Designing a nanobody against a Ralstonia sulfur transfer protein

The target was a sulfur transfer protein from Ralstonia, possibly a single domain of it. The site took in a helix face, the strand and loop leading into that helix, and a stretch nearer the N-terminus. All structures and binding outcomes here were computed, and none was tested by experiment.

Target sequence: MARTLRRARIARTCFAMTLNVTLNDLSLALPAGSTLADAIAFVTTTAAPQLQIAPPFAASVNGDFVPKARHAQHALRSGDRIALVQPVVGG

Starting nanobody: QVQLVETGGGLVQPGGSLRLSCTASGFTVSDYFMTWYRQAPGKQRELVAVILRGSDRTNYTDSVRGRFTISRDNTKNMVYLQMNSLKPEDTAVYYCNVFNSDSWGQGTQVTVSS

Predicted starting complex, target first:
């Protein structure tokens, strides 16, 4: 496990016209240079019926929360895993 | 009704220039990732250029980088492809589309030949 860490996720940028990410188990192709805000806008215009996402929701990339104010600045890379989740109301 | 119409193709000599136009109706081009693709005879359609939604961010396939420029005129709801230093290998039907749409128009033929 540890001895393959340098191979597990290569962070080097692949030059390409498109990048591939997942959002709530949907596979998305987006133009290279897309941000988290772009991905969210894209699914709301093209895949909204399958997504069934309604505000309010929280967004994370690779398990790390991204505040809404940062969505337009958060650059995506191929292989990123985006999750939109409903906030849990404590019981 | 959503419609995209490509114009501006033609016959041109190597080293020449053409400007393709894409007229959009039924939607606002700045809200979408807008693209140019091309398809040469016997080849798969390939993505050539993209302009990202809400911005002037662009990207190009390597074979056209530095020679082709995608742009958008939001007041006319149009997308353009300026093609300079044309080569015979640029000969293809060129298509304007919204990124990840499988709905294609007629395209516009570009032929680069001496």
């Amino acid at each position: 496990m540890a001895r393959t860490l340098r191979r597990a996720r290569i962070a080097r940028t692949c030059f390409a016209m498109t990048l591939n990410v997942t959002l709530n188990d949907l596979s998305l192709a987006l133009p290279a240079g897309s941000t988290l805000a772009d991905a969210i806008a894209f699914v709301t215009t093209t895949a909204a019926p399958q997504l069934q996402i309604a505000p309010p929701f929280a967004a994370s990339v690779n398990g790390d929360f991204v505040p809404k104010a940062r969505h337009a600045q958060h650059a995506l890379r191929s292989g990123d895993r985006i999750a939109l989740v409903q906030p849990v109301v404590g019981g | 009704q959503v419609q995209l119409v490509e114009t501006g193709g033609g016959l041109v000599q190597p080293g020449g220039s053409l400007r393709l136009s894409c007229t959009a109706s039924g939607f606002t081009v700045s809200d979408y990732f807008m693209t140019w693709y091309r398809q040469a005879p016997g080849k798969q359609r390939e993505l050539v250029a993209v302009i990202l939604r809400g911005s002037d961010r662009t990207n190009y396939t390597d074979s056209v980088r530095g020679r082709f420029t995608i742009s958008r005129d939001n007041t006319k709801n149009m997308v353009y492809l300026q093609m300079n230093s044309l080569k015979p290998e640029d000969t293809a039907v060129y298509y304007c589309n919204v990124f990840n749409s499988d709905s294609w128009g007629q395209g516009t033929q570009v032929t680069v030949s001496s």

Numbering runs sequentially along each chain, with no antibody scheme. At the start, the binder's Phe33, Val50, Leu52 and Phe99 surrounded target Pro31, while its Arg53 and Arg57 formed salt bridges with target Asp38. Each round mutated the best design so far, the current lead, and was judged against it.

Round 1, D31G/L52Y/F99Y, was predicted to be strongly deleterious. Binder Asp31 had made no steady contact, but Leu52 and Phe99 had both rested on target Pro31. The variant could not be placed reliably, so no single mutation could be blamed, and the starting design stayed.

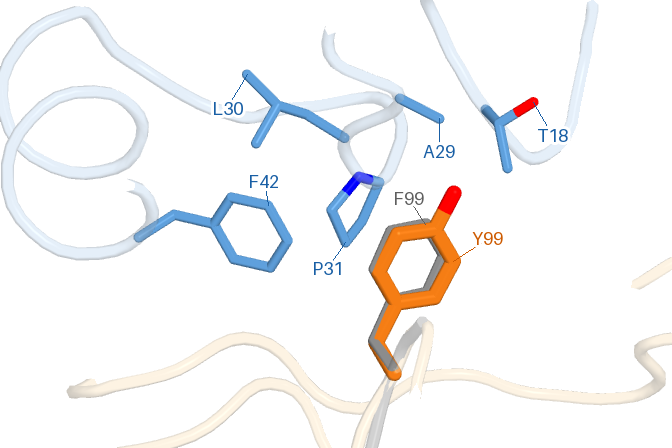
F99Y, laid onto the earlier pose near target Thr18, Ala29, Leu30 and Pro31, with the old side chain gray, the new one orange and target residues blue. These views use one predicted model apiece and draw its polar contacts as dashes; a bond that most other predictions lack is treated as absent in the text.

In round 2, V50F alone was predicted to diminish binding sharply. Valine in the binder's CDR2 had sat against target Pro31, and with phenylalanine no dependable complex emerged. The ring was probably too bulky for that space.

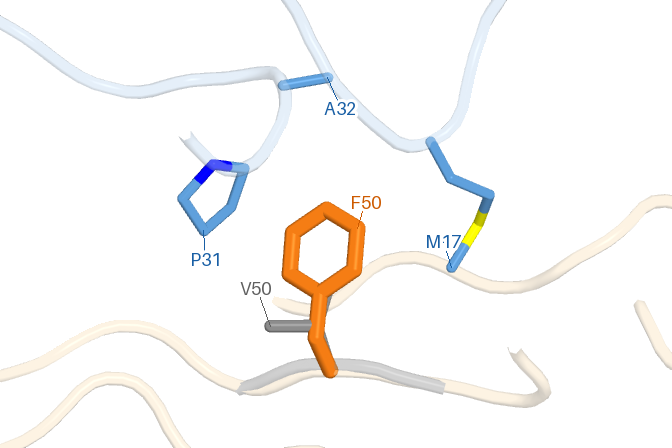
V50F, laid onto the earlier pose beside target Met17, Pro31 and Ala32.

Round 3 tried R57I/N59K/F99Y, expected to be a much weaker binder. Its placement was again uncertain. Binder Arg57 had hydrogen-bonded to the backbone of target Gly33 as well as pairing with Asp38. An isoleucine side chain can do neither, which may have contributed.

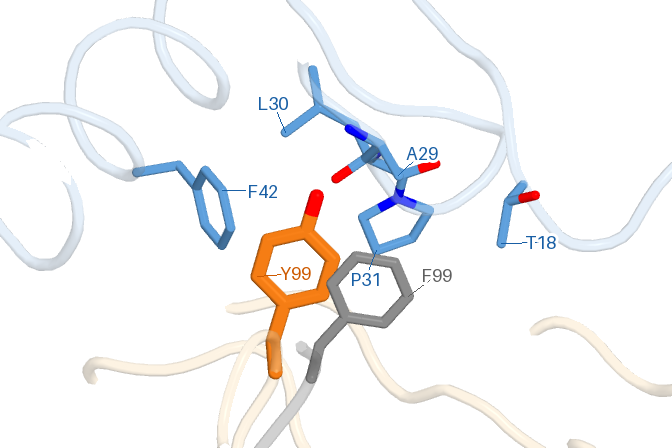
F99Y, laid onto the earlier pose near target Thr18, Leu30 and Pro31.

Round 4, L52Y/R53L, was predicted to boost binding. Binder Leu52 had reached only target Pro31 and Gly33. Tyrosine lay along the whole stretch from Pro31 to Ser34, touched Asp38 and hydrogen-bonded to the backbone of Ala32. Binder Leu53 gave up arginine's salt bridge but kept target Ala41 and added Phe42, a plausible match for that nonpolar patch of helix. The pose shifted, bringing framework Leu47 and Thr61 onto target Phe15. Both mutations were carried forward, sharing the credit.

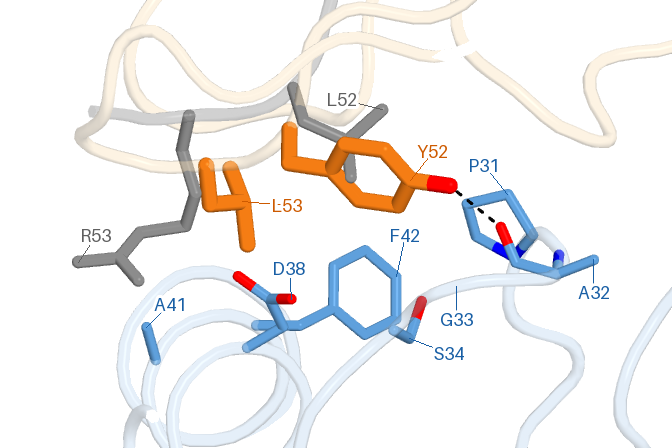
L52Y/R53L with target Pro31 to Ser34, Asp38, Ala41 and Phe42.

Y32F/Y52N/N59H, in round 5, was predicted to destabilize the complex severely, and it yielded no trustworthy pose. Binder Tyr32 had touched target Thr46, and Asn59 had only grazed the surface. Shrinking Tyr52 to asparagine removed the ring that covered the target's loop, a likely cost, though not an isolated one.

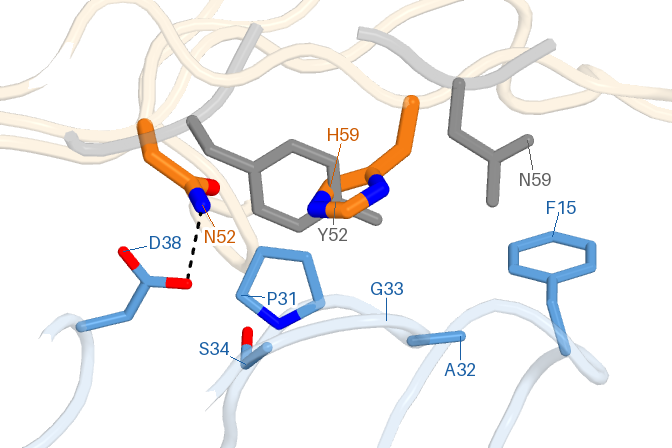
Y52N/N59H near target Phe15, Pro31 to Ser34 and Asp38.

Round 6 made D31G alone, which was predicted to be beneficial. Aspartate in the binder's CDR1 had by now come to lie against target Thr45, whereas glycine just brushed Thr45 and Phe42. Added contact did not explain the gain; removing a charge from beside an uncharged patch might have. This became the current lead.

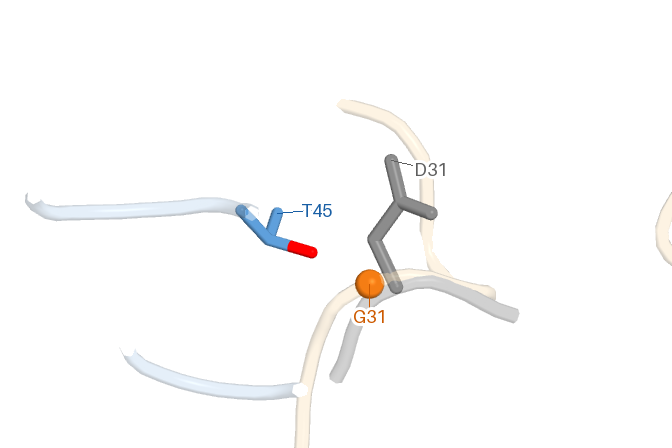
D31G beside target Thr45.

Round 7 brought G31R/L53M/F99W, expected to be a weaker binder. Binder Arg31 hardly reached target Thr45, and Met53 kept leucine's partners. Trp99 added contact with target Ala29, including a backbone hydrogen bond. But the pose moved, taking binder Leu47 and Val50 off target Phe15, and Tyr32 off Thr46. Those losses may have outweighed the new hydrogen bonding.

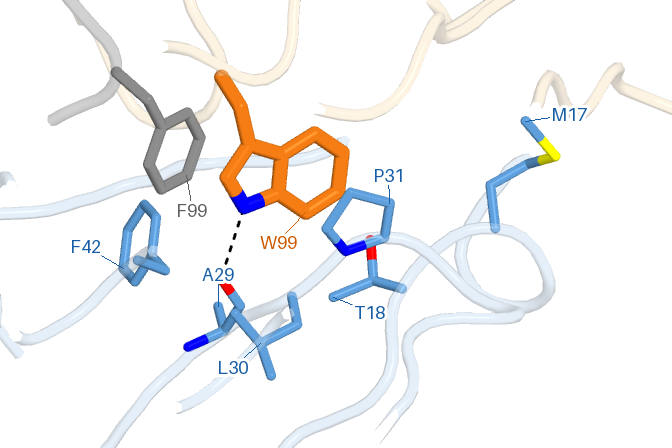
F99W among target Thr18, Ala29, Leu30 and Pro31.

For round 8, Y52F/R57N, the prediction was strongly deleterious. Binder Phe52 covered the same residues as tyrosine but, lacking the hydroxyl, lost the hydrogen bond to target Ala32. The shorter Asn57 held neither Gly33 nor Asp38 on the target. Losing these polar anchors together probably explained the drop.

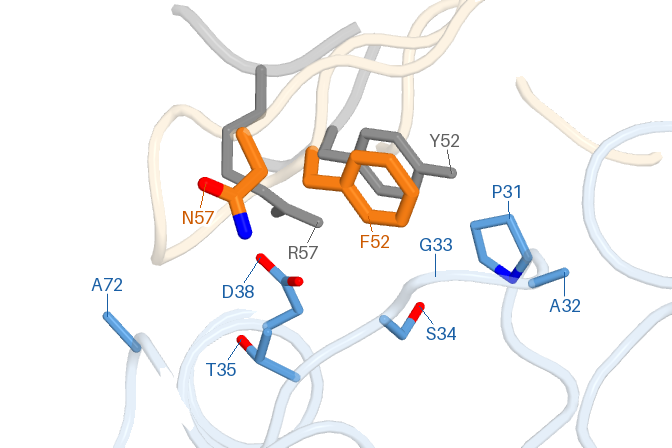
Y52F/R57N near target Ala32, Gly33, Ser34 and Asp38.

In round 9, V50R/F99L was predicted to diminish binding greatly. Binder Arg50 kept target Pro31 but lost Phe15, putting a charge in nonpolar surroundings. In CDR3, Leu99 touched target Pro31 and Phe42 but gave up Thr18 and Leu30, which the aromatic ring had reached. Either change could have hurt.

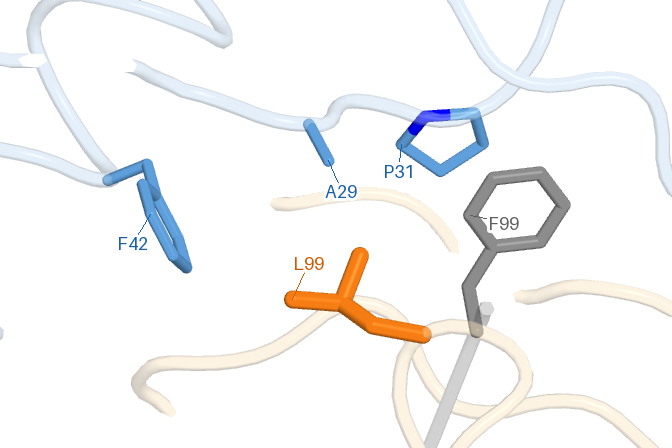
F99L near target Ala29, Pro31 and Phe42, with the old binder laid onto the new pose.

Round 10, S30I, was expected to give a far weaker binder. Neither serine nor isoleucine at this CDR1 position touched the target steadily, so the contacts offered no explanation.

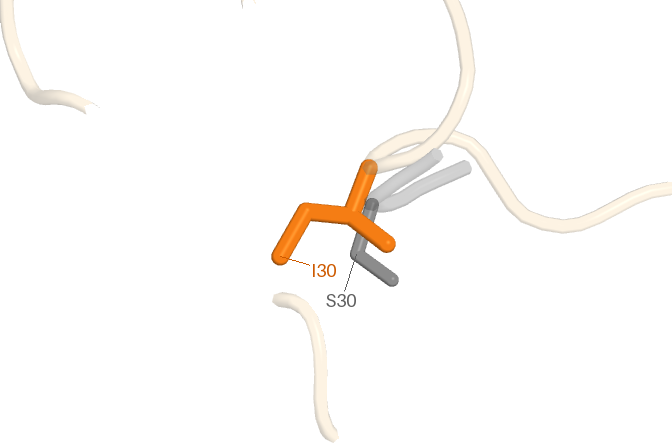
S30I, with no target residue near enough to draw.

Round 11 paired F33Y/L53F and was predicted to destabilize the complex greatly. Binder Phe33 had nestled among target Leu30, Pro31, Asp38 and Phe42, with Leu53 on the same helix face. Enlarging both may have crowded that region, but the variant's pose was too uncertain to tell.

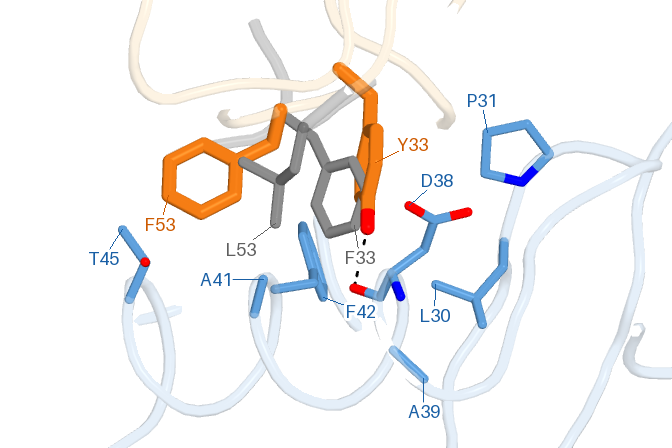
F33Y/L53F near target Leu30, Pro31, Asp38, Ala41 and Phe42.

Y32I, in round 12, was predicted to be highly deleterious. Isoleucine touched target Thr46 just as tyrosine had, leaving the result unexplained by contacts. The aromatic ring may have helped support the binder's CDR1.

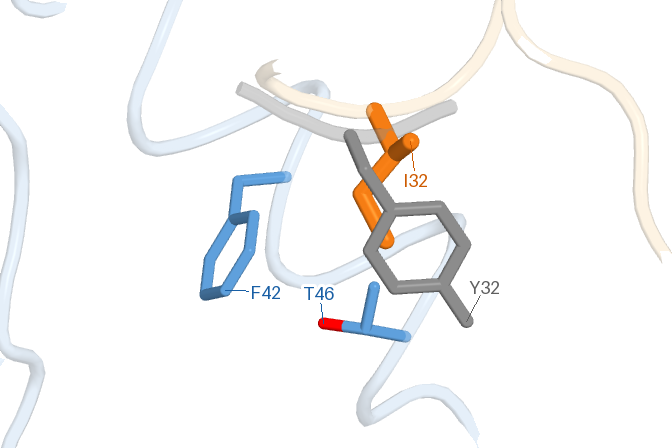
Y32I beside target Phe42 and Thr46.

Round 13, Y52F/L53H/N59V, was predicted to diminish binding steeply. Binder Phe52 lost target Ala32 and its hydrogen bond, while the more polar His53 kept Ala41 but let go of Phe42. Binder Val59 and Leu47 traded target Phe15 for Met17 as the pose shifted. Much of what round 4 had added was undone, perhaps accounting for the loss.

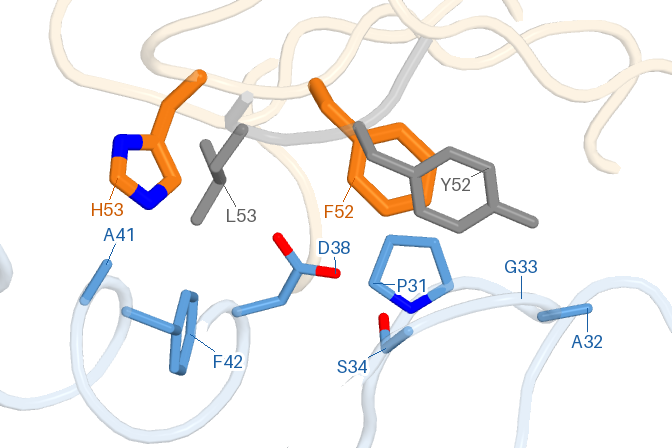
Y52F/L53H with target Pro31 to Ser34, Ala41 and Phe42.

With F33W/L53D/F99Y, round 14 was expected to produce a much weaker binder. No reliable arrangement was found. Tryptophan may have overfilled the space binder Phe33 had occupied, and Asp53 would have put a negative charge by target Ala41 and Phe42, close to the acidic Asp38.

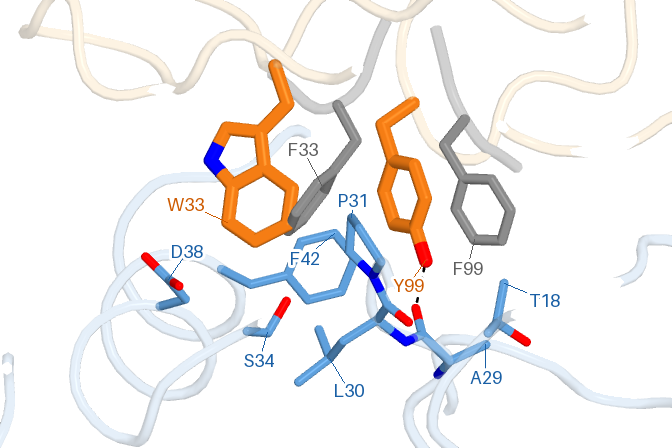
F33W/F99Y near target Thr18, Leu30, Pro31, Asp38 and Phe42.

Round 15, F33P/L53Y/F99Y, was predicted to be severely deleterious, and its pose also remained unresolved. Proline removed the aromatic ring that had linked target Pro31 and Phe42, and it could have distorted the binder's backbone. The three effects could not be separated.

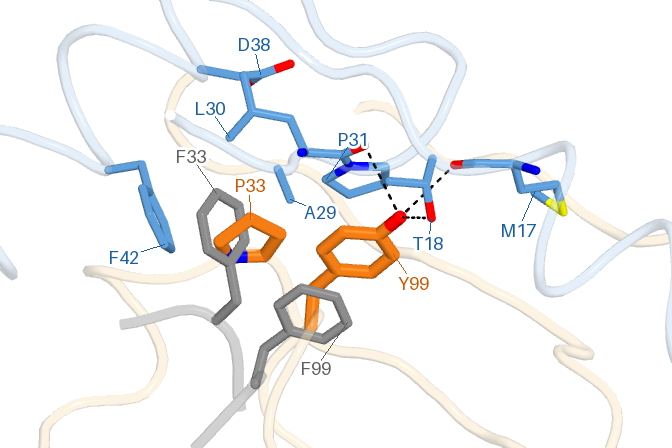
F33P/F99Y near target Thr18, Pro31, Asp38 and Phe42.

Round 16 took F33Y by itself, and it was predicted to destabilize the complex substantially. Tyrosine gained a hydrogen bond to target Ser34 and kept Pro31, Asp38 and Phe42, but lost Leu30. This snug, largely nonpolar spot seemed to suit phenylalanine so closely that even a bonded hydroxyl was a poor trade.

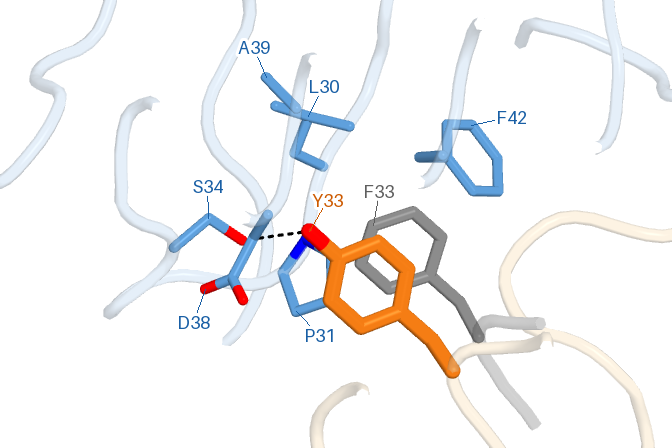
F33Y among target Leu30, Pro31, Ser34, Asp38 and Phe42.

In round 17, the reversion Y52L was predicted to diminish binding heavily. Leucine retreated to target Pro31 and Gly33, and binder Leu47, Val50 and Asn59 all left target Phe15. Asn59 picked up a hydrogen bond to the backbone of target Ala32, apparently without compensating. This isolated the value of Tyr52 in the current lead, and suggested that it also helped seat the binder.

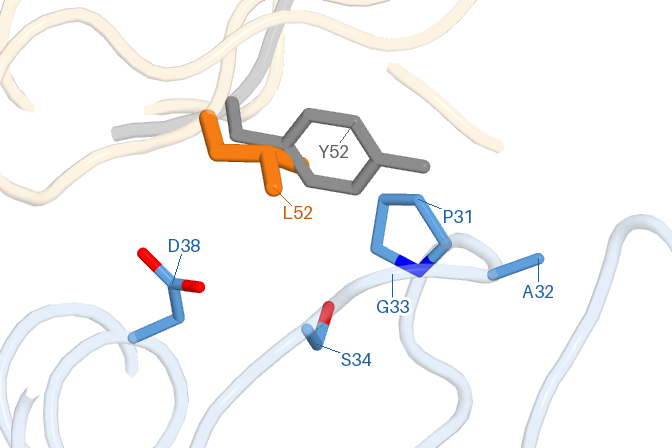
Y52L along target Pro31 to Ser34, with Asp38.

Round 18, G31Y/T58G/F99Y, was predicted to stabilize the complex. Binder Tyr31 rested on target Thr45, which glycine had only brushed, and the neighboring Tyr32 gained target Phe42. Binder position 58 made no steady contact before or after. Tyr99 kept phenylalanine's contacts with target Thr18, Leu30 and Pro31 and added a hydrogen bond to Thr18, a natural partner for a hydroxyl. All three were carried forward, with none individually credited. F99Y had appeared in several losing combinations, which shows how little a group's failure says about one member.

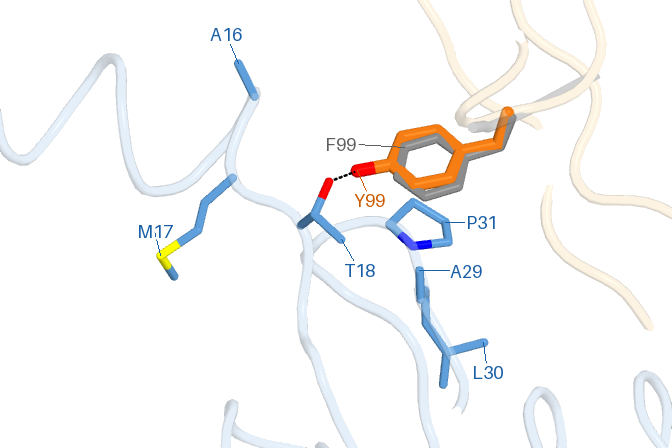
F99Y with target Thr18, Ala29, Leu30 and Pro31.

Y99V, in round 19, was expected to make a far weaker binder. Valine reached only target Pro31, losing Leu30, Thr18 and the hydrogen bond. A new bond from binder Asn100 to the backbone of target Ala29 did not make up for that. The position seemed to need a ring's reach.

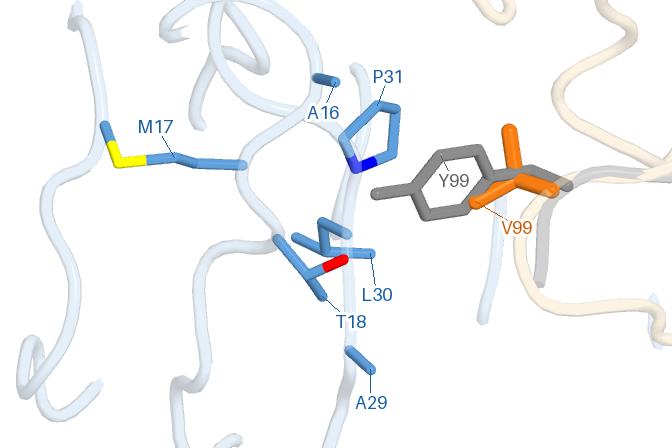
Y99V with target Thr18, Ala29, Leu30 and Pro31.

The best design overall was that of round 18, which differed from the start by D31Y/L52Y/R53L/T58G/F99Y. It was expected to be a much stronger binder than the starting nanobody, and its interface was modelled with confidence.

Final sequence: QVQLVETGGGLVQPGGSLRLSCTASGFTVSYYFMTWYRQAPGKQRELVAVIYLGSDRGNYTDSVRGRFTISRDNTKNMVYLQMNSLKPEDTAVYYCNVYNSDSWGQGTQVTVSS

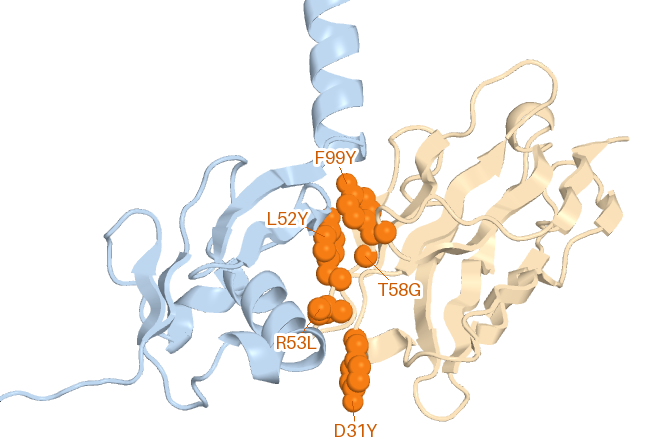
The final complex, with the target pale blue, the binder pale orange and side chains that differ from the start as orange spheres.

Taken together, the predictions favored a binder that enclosed target Pro31 with Phe33, a small nonpolar Val50, and aromatic rings at 52 and 99. Tyrosine suited both of those positions, bonding to the backbone of target Ala32 from 52 and to Thr18 from 99. Binder Arg57 held target Gly33 and Asp38 in every lead. Along the helix, the favored design set Leu53 against target Ala41 and Phe42, with its backbone bonded to Asp38, and used uncharged Tyr31 and Tyr32 to cover Phe42, Thr45 and Thr46. Binder Leu47, Val50, Asn59 and Thr61 gathered around target Phe15.

The predictions disfavored even an added hydroxyl at binder position 33, bulk at 50, aliphatic replacements for the rings at 32, 52 and 99, and isoleucine at 30. Combinations that removed Arg57 or put a charge at 31, 50 or 53 also fared worse. An extra hydrogen bond tended to accompany a predicted gain only when the surrounding packing was preserved.